# Mutating a nanobody against a Spirosoma IrrE-like protein

The surface to be covered is a mostly helical patch on an IrrE N-terminal-like domain-containing protein from Spirosoma. It mixes hydrophobic side chains with polar and positively charged ones.

Target sequence: MVPELQGTPASVDPLTGTMLVSAQWWNSASFDERLFVLLHECGHLEAQGGEFEADRWALDTYAQKGYSLKGAVLAFTHIMPFTTTEQYQRGTALLRQALQLQHSPTGSNR

Starting nanobody: QVQLVESGGGLVQAGGSLRLSCAASGSVDRHYIWGWYRQAPGKQRELVAAIAGNPIIDYADSVKGRFTLSRDNAKNTVYLQMNSLKPEDTAVYYCNVNLRRSYWGQGTQVTVSS

Structure prediction before any mutation:
């Protein structure tokens, strides 16, 4: 379930797979904000985990589909209010994962 | 094209402090992900700290509480304040900016003596 994301309330019913998204938020959201939120909710259905697993699944999907990992991280930072320790921990984990997934500096495996 | 210039490295005694700077030239979006990496002789390059957004900051466990990463968007510059330095912090420190591709600075040497 997407917790209280300011300006972007979205949720998924795990029994039916139905997603609910605020129309007002959707109309003003950026591409990456829309995509990351949708993939995060799909992650709840696919990964069976909590918020960290849904975030991880969403970013892994970004990498697999060739979307901008920077775009996902920045979308997360715009959506998340950062009012709890968990929200900061999720942001930190997402940033770390994105940097690990990027094609990195040459020569490190020689 | 983004060019990165690191500065602020040098020799310091254990327990001392240094402040590294990384200034970007060219058209740099303030929304870039900035990072500091380091590489000690014979070791792989490792993340030290990274900053994105408003603000999320990740620190390597070995530096958490001792190093502070900050960003000055007006100057397109990030700073790494390194306090309570230990000999194991000795390494070449590299600045990185991540957009569609990675840009790296030339590196600045930090040497911490006993």
């Amino acid at each position: 379930m997407v917790p209280e994301l300011q300006g972007t309330p979205a949720s998924v019913d795990p029994l039916t797979g139905t997603m609910l998204v605020s129309a007002q938020w959707w109309n003003s959201a950026s591409f990456d904000e829309r995509l990351f939120v949708l993939l995060h909710e799909c992650g709840h259905l696919e990964a069976q985990g909590g918020e960290f697993e849904a975030d991880r699944w969403a970013l892994d999907t970004y990498a697999q589909k060739g979307y901008s990992l920077k775009g996902a991280v920045l979308a997360f930072t715009h959506i998340m209010p950062f009012t709890t320790t968990e929200q900061y921990q999720r942001g930190t984990a997402l940033l770390r994962q994105a940097l690990q997934l990027q094609h990195s500096p040459t020569g490190s495996n020689r | 094209q983004v060019q990165l210039v690191e500065s602020g490295g040098g020799l310091v005694q254990a327990g001392g402090s240094l402040r590294l700077s990384c200034a970007a030239s060219g058209s740099v979006d303030r929304h870039y992900i900035w990072g500091w990496y380091r590489q000690a002789p014979g070791k792989q390059r490792e993340l030290v700290a990274a900053i994105a957004g408003n603000p999320i900051i990740d620190y390597a466990d070995s530096v958490k509480g001792r190093f502070t990463l900050s960003r000055d968007n007006a100057k397109n510059t990030v700073y790494l304040q390194m306090n309570s330095l230990k000999p194991e912090d000795t390494a070449v420190y590299y600045c990185n900016v991540n957009l569609r591709r990675s840009y790296w600075g030339q590196g600045t040497q930090v040497t911490v003596s006993s």

Numbering runs sequentially along each chain and follows no antibody scheme. All structures and binding changes here come from a computer model's predictions, and none is measured. Each variant is compared with the parent sequence, the best design up to that point. Mutations always belong to the binder, whose starting form the model cannot place reliably on the target.

## Y32F/I57L

The modeled change is Y32F/I57L, and it appears to impair binding. CDR1 loses a hydroxyl, and a CDR2 side chain shifts its branch point. With neither design reliably placed, no contact explains the loss.

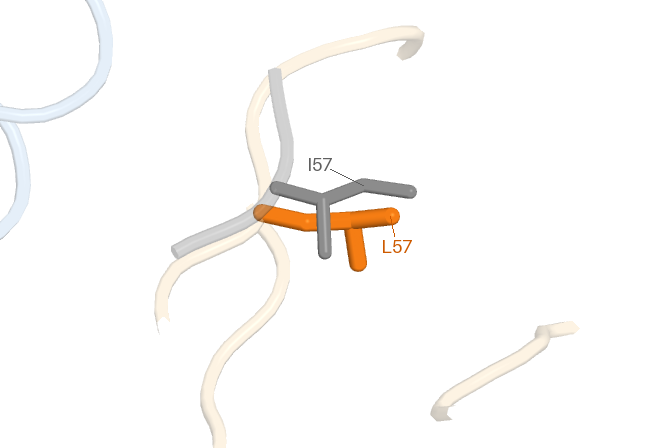
I57L, with the old side chain gray and the new one orange; target residues, blue in close-ups, are too distant to appear here. Only one of the repeated predictions is pictured each time, with dashes for its possible hydrogen bonds; a bond that most other predictions lack is treated as absent in the text.

## I33F/P55A

Adding I33F/P55A should, by prediction, make binding weaker. CDR1 gains a bulky ring, and CDR2 loses proline's backbone restraint. The binder's position stays uncertain, as does the cause.

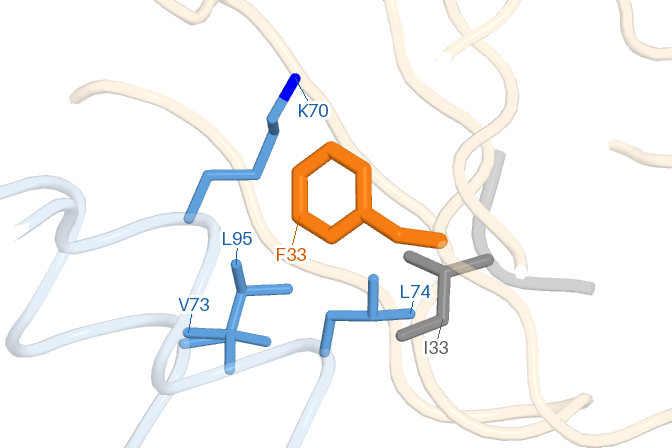
I33F near target K70, V73, L74 and L95, with the old binder laid onto the new pose.

## N54H/D58E

N54H/D58E is expected to weaken binding. In CDR2, an amide becomes an imidazole ring and an acid grows by one carbon. There are no dependable contacts to interpret.

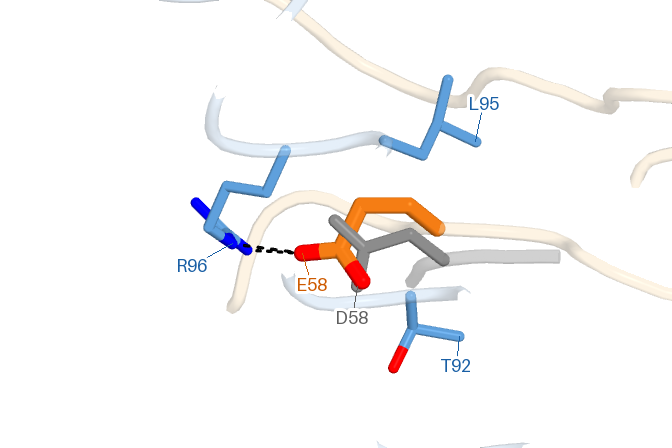
D58E with target T92, L95 and R96.

## D58V/S102T

Carrying D58V/S102T, the binder is predicted to attach less firmly. CDR2 loses a negative charge and CDR3 gains a methyl group, while the binding geometry remains unresolved.

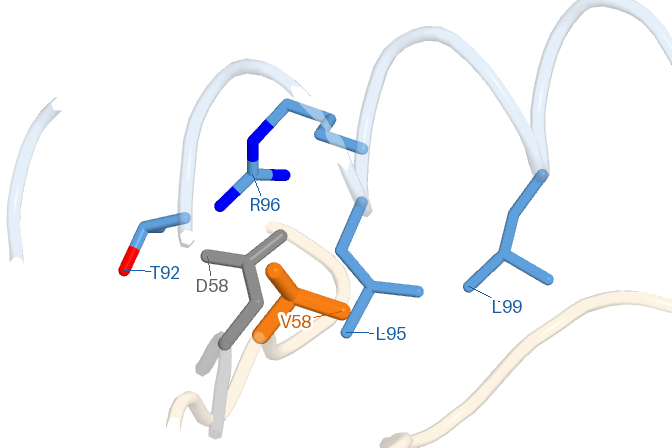
D58V with target T92, L95, R96 and L99.

## Y32F/I56L

After Y32F/I56L, the modeled binder holds on about as tightly as the parent sequence, which is retained. Both swaps are conservative, keeping a CDR1 ring and a CDR2 hydrocarbon chain, and the placement is still unsettled.

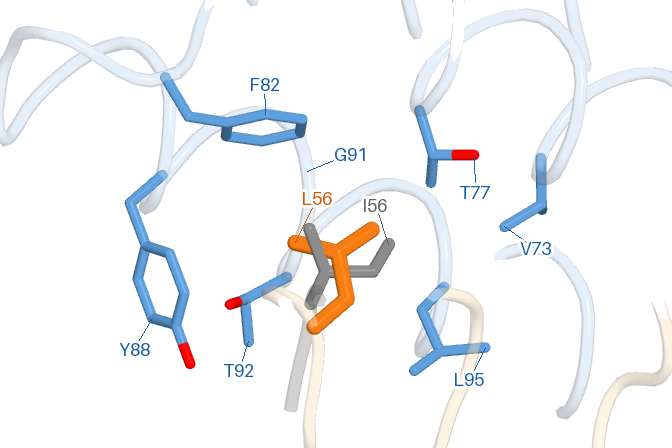
I56L with target T77, F82, G91, T92 and L95, among others.

## I33T/N54S

Here the model takes I33T/N54S, which appears to impair binding. Position 33 becomes smaller and more polar, and position 54 shortens. Neither has contacts certain enough to supply a reason.

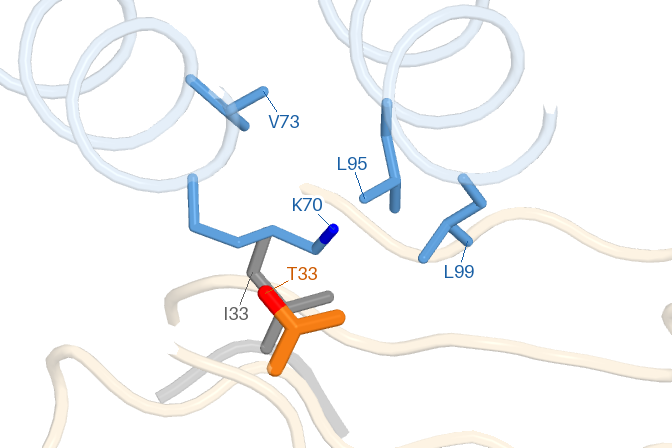
I33T with target K70, V73, L95 and L99.

## A52I/S102D

Adding A52I/S102D is predicted to make binding weaker. It puts bulk into CDR2 and a negative charge into CDR3, without producing a trustworthy complex.

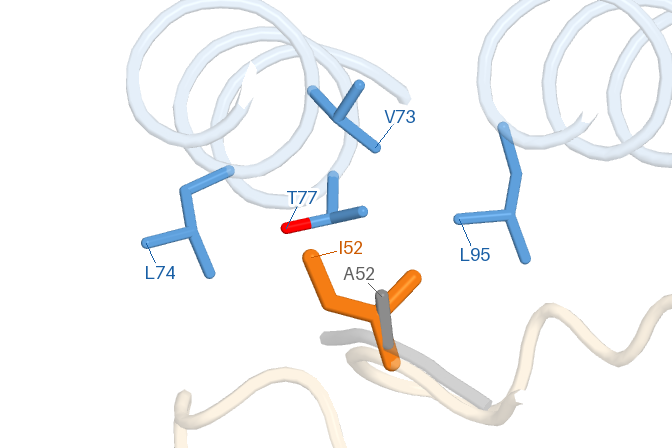
A52I with target V73, L74, T77 and L95.

## I56W

I56W is expected to weaken binding. As a lone mutation, it ties the loss to this CDR2 position. The indole may be too large, although no reliable structure confirms that.

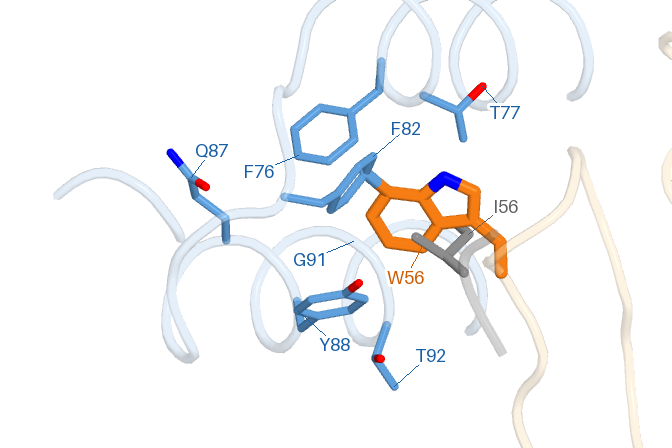
I56W with target F76, T77, F82, Y88 and their neighbors.

## A52V/D58N

Carrying A52V/D58N, the binder is computed to attach less firmly. CDR2 gains a branched side chain and trades an acid for a neutral amide. How it meets the target remains unclear.

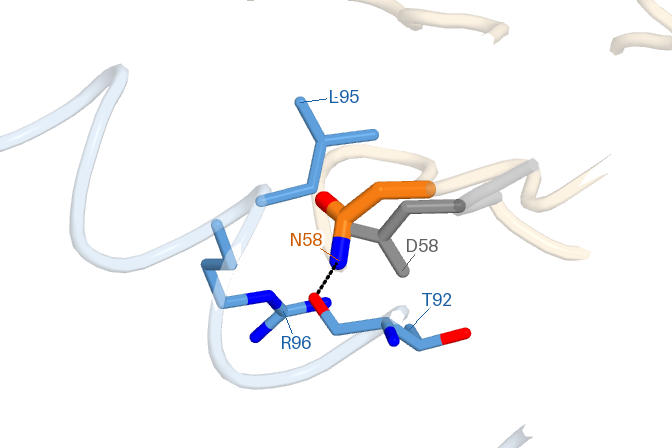
D58N with target T92, L95 and R96.

## A52I/Y59K

After A52I/Y59K, the binder is predicted to hold on more loosely than the parent sequence. CDR2 gains bulk at 52 and swaps a ring for a positive charge, again without a settled position. Every enlargement of A52 has fared worse, but always alongside another mutation.

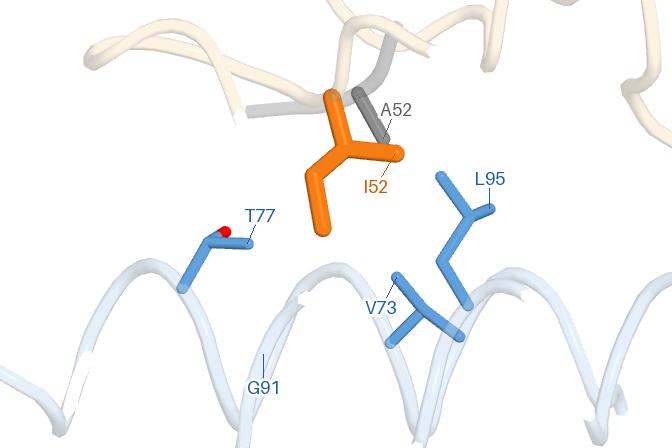
A52I with target V73, T77, G91 and L95.

## Y32N/R101G

The modeled change is Y32N/R101G, and it appears to enhance binding. The binder now takes a definite position. Its N32, in CDR1, grazes target K70 and L74, and its G101, in CDR3, just reaches target Q102.

Such light contacts hardly explain the gain. Removing two large side chains may relieve crowding, and losing arginine's charge may suit a surface bearing K70 and R96. Neither mutation is isolated, and both enter the parent sequence.

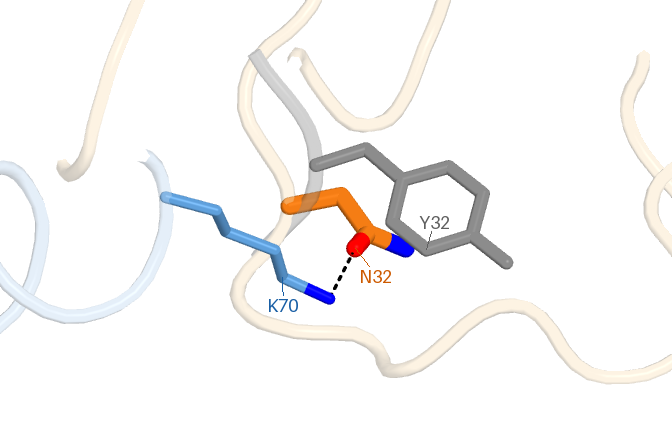
Y32N with target K70.

## A50V/S102T

Adding A50V/S102T should make binding weaker, according to the model. In the parent sequence, binder A50 in CDR2 rests against target L95, while binder S102 has no consistent partner. The variant loses its definite placement, perhaps because valine crowds a spot that fits a methyl group, though S102T could contribute.

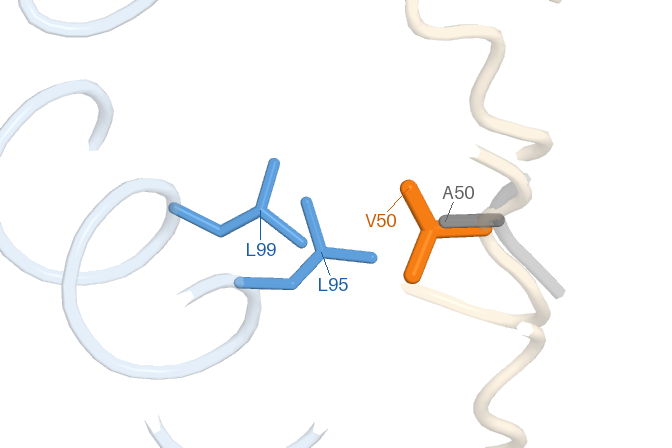
A50V with target L95 and L99.

## N32L/D58S

N32L/D58S is expected to weaken binding. Beforehand, binder N32 only brushes the target, whereas D58 lies against target T92 and forms a salt bridge with target R96. Afterward, the complex is uncertain. Short, neutral serine cannot form that bridge, a plausible cost, but the leucine may also matter.

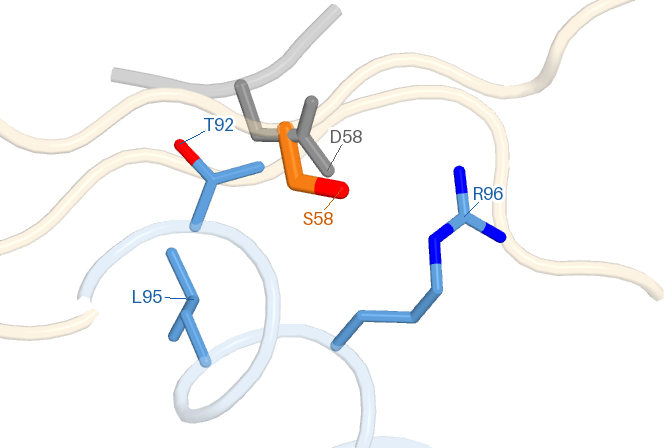
D58S with target T92, L95 and R96.

## H31D/N98V

Carrying H31D/N98V, the binder is predicted to attach far more firmly. In CDR1, H31 only skims target L74 and H78, while its replacement, D31, packs against L74. In CDR3, N98 lies against target K70, while V98 meets target Q102 instead.

Other contacts shift too. Binder I33 exchanges target L74 for L95, and binder S102 gains a hydrogen bond to target H103. Binder L99 gives up both its packing against target L99 and its backbone hydrogen bond to target Q102.

The loops seem to settle into a better fit, and an added acid may suit the neighborhood of target K70. The credit belongs to the pair, and both mutations are carried forward.

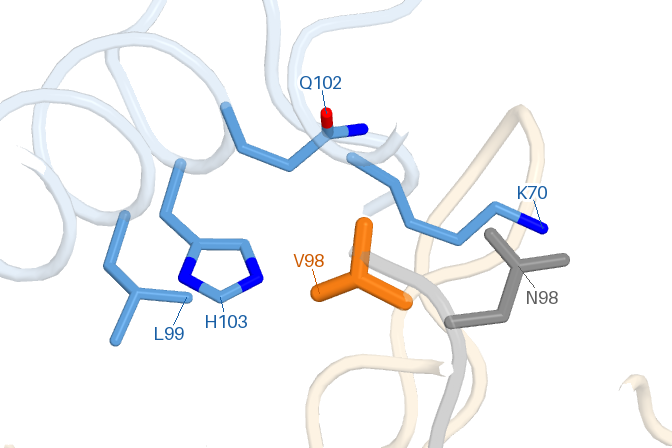
N98V with target K70, L99, Q102 and H103.

## L99T

After L99T, the modeled binder holds on more tightly than the parent sequence. This CDR3 leucine makes only glancing contact with target S68 and K70, and threonine just brushes K70, so contacts say little about the gain. A smaller, polar residue may be more comfortable where leucine buries little against the target. The mutation is kept.

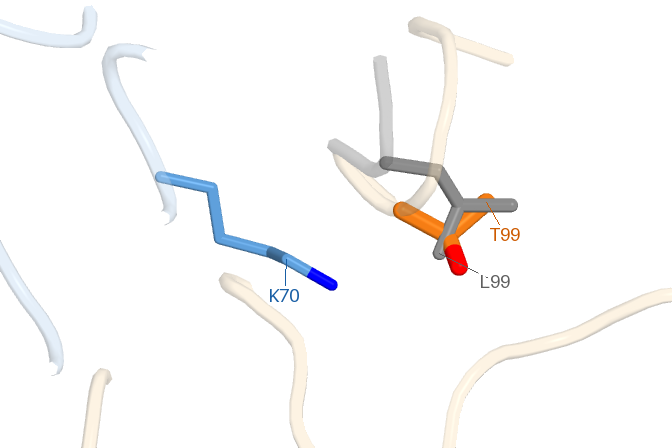
L99T with target K70.

## D58N/S102D

Here the model takes D58N/S102D, which appears to impair binding severely. Binder D58 touches target T92 and pairs its charge with target R96. N58 lies against target L95 and R96, with only a hydrogen bond in place of the salt bridge. Binder S102 packs against target Q102 and hydrogen-bonds to H103, whereas D102 merely grazes target K70.

Elsewhere, binder D29 loses its salt bridge to target K70, and binder I33 and A50 leave target L99 and L95, respectively. Disturbing two polar anchors probably shifts the whole interface, though their shares cannot be separated.

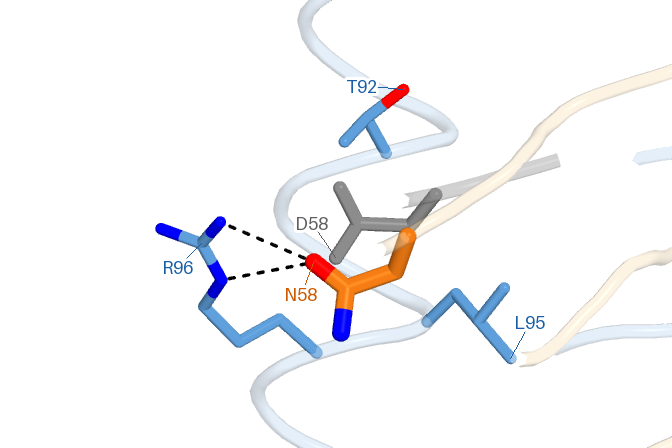
D58N with target T92, L95 and R96.

## I33R/S102N

Adding I33R/S102N is predicted to make binding much weaker. Binder I33 nestles among target K70, V73, L95 and L99, and the variant can no longer be placed with confidence. Arginine would bring a positive charge into a largely hydrophobic spot beside a lysine, which is probably costly. Asparagine may also upset the hydrogen bond from binder position 102 to target H103.

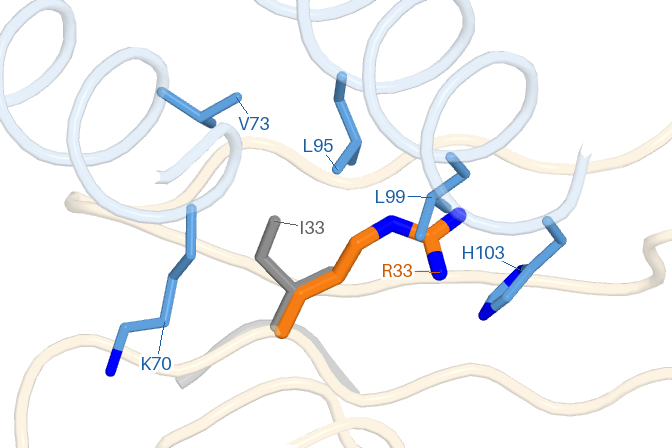
I33R near target K70, V73, L95, L99 and H103, with the variant laid onto the earlier design's pose.

## The resulting design

The best design carries H31D/Y32N/N98V/L99T/R101G. It is predicted to bind far better than the start, with a confidently modeled interface.

Final sequence: QVQLVESGGGLVQAGGSLRLSCAASGSVDRDNIWGWYRQAPGKQRELVAAIAGNPIIDYADSVKGRFTLSRDNAKNTVYLQMNSLKPEDTAVYYCNVVTRGSYWGQGTQVTVSS

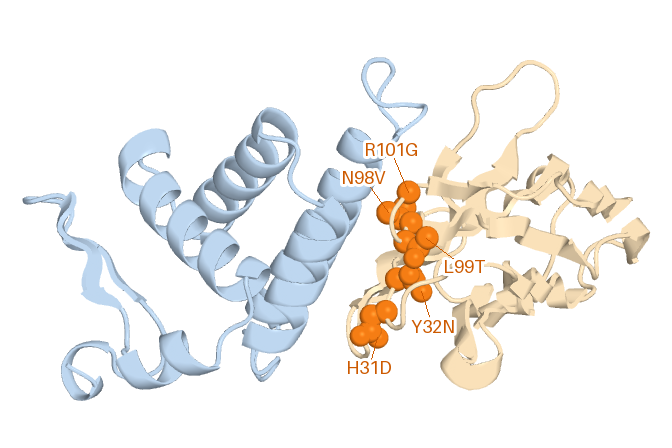
The final complex, with the target pale blue, the binder pale orange and the mutated side chains as orange spheres.

## What this target wants

The predictions favor a hydrophobic center built around target L95. Binder I33 and I56 both touch it, and I56 also reaches target T77, F82, G91 and T92. The binder's small A50 and A52 fit against the same leucine, while binder P55 covers target F82 and framework L47 covers target L99.

Around that center, they favor acids facing positive charges: binder D29 with target K70, and binder D58 with target R96. Binder D31 adds a backbone hydrogen bond to K70 and packs against target L74. Target H103 hydrogen-bonds with binder S102 and framework Y37 and rests against framework W104, while binder V98 meets target Q102. At lightly contacting positions, the favored design has smaller residues, N32, T99 and G101, of which only T99 is tested alone.

The predictions disfavor tryptophan at binder position 56. They also disfavor variants that enlarge A50 or A52, or replace I33, D58 or S102, although those warnings all rest on paired mutations.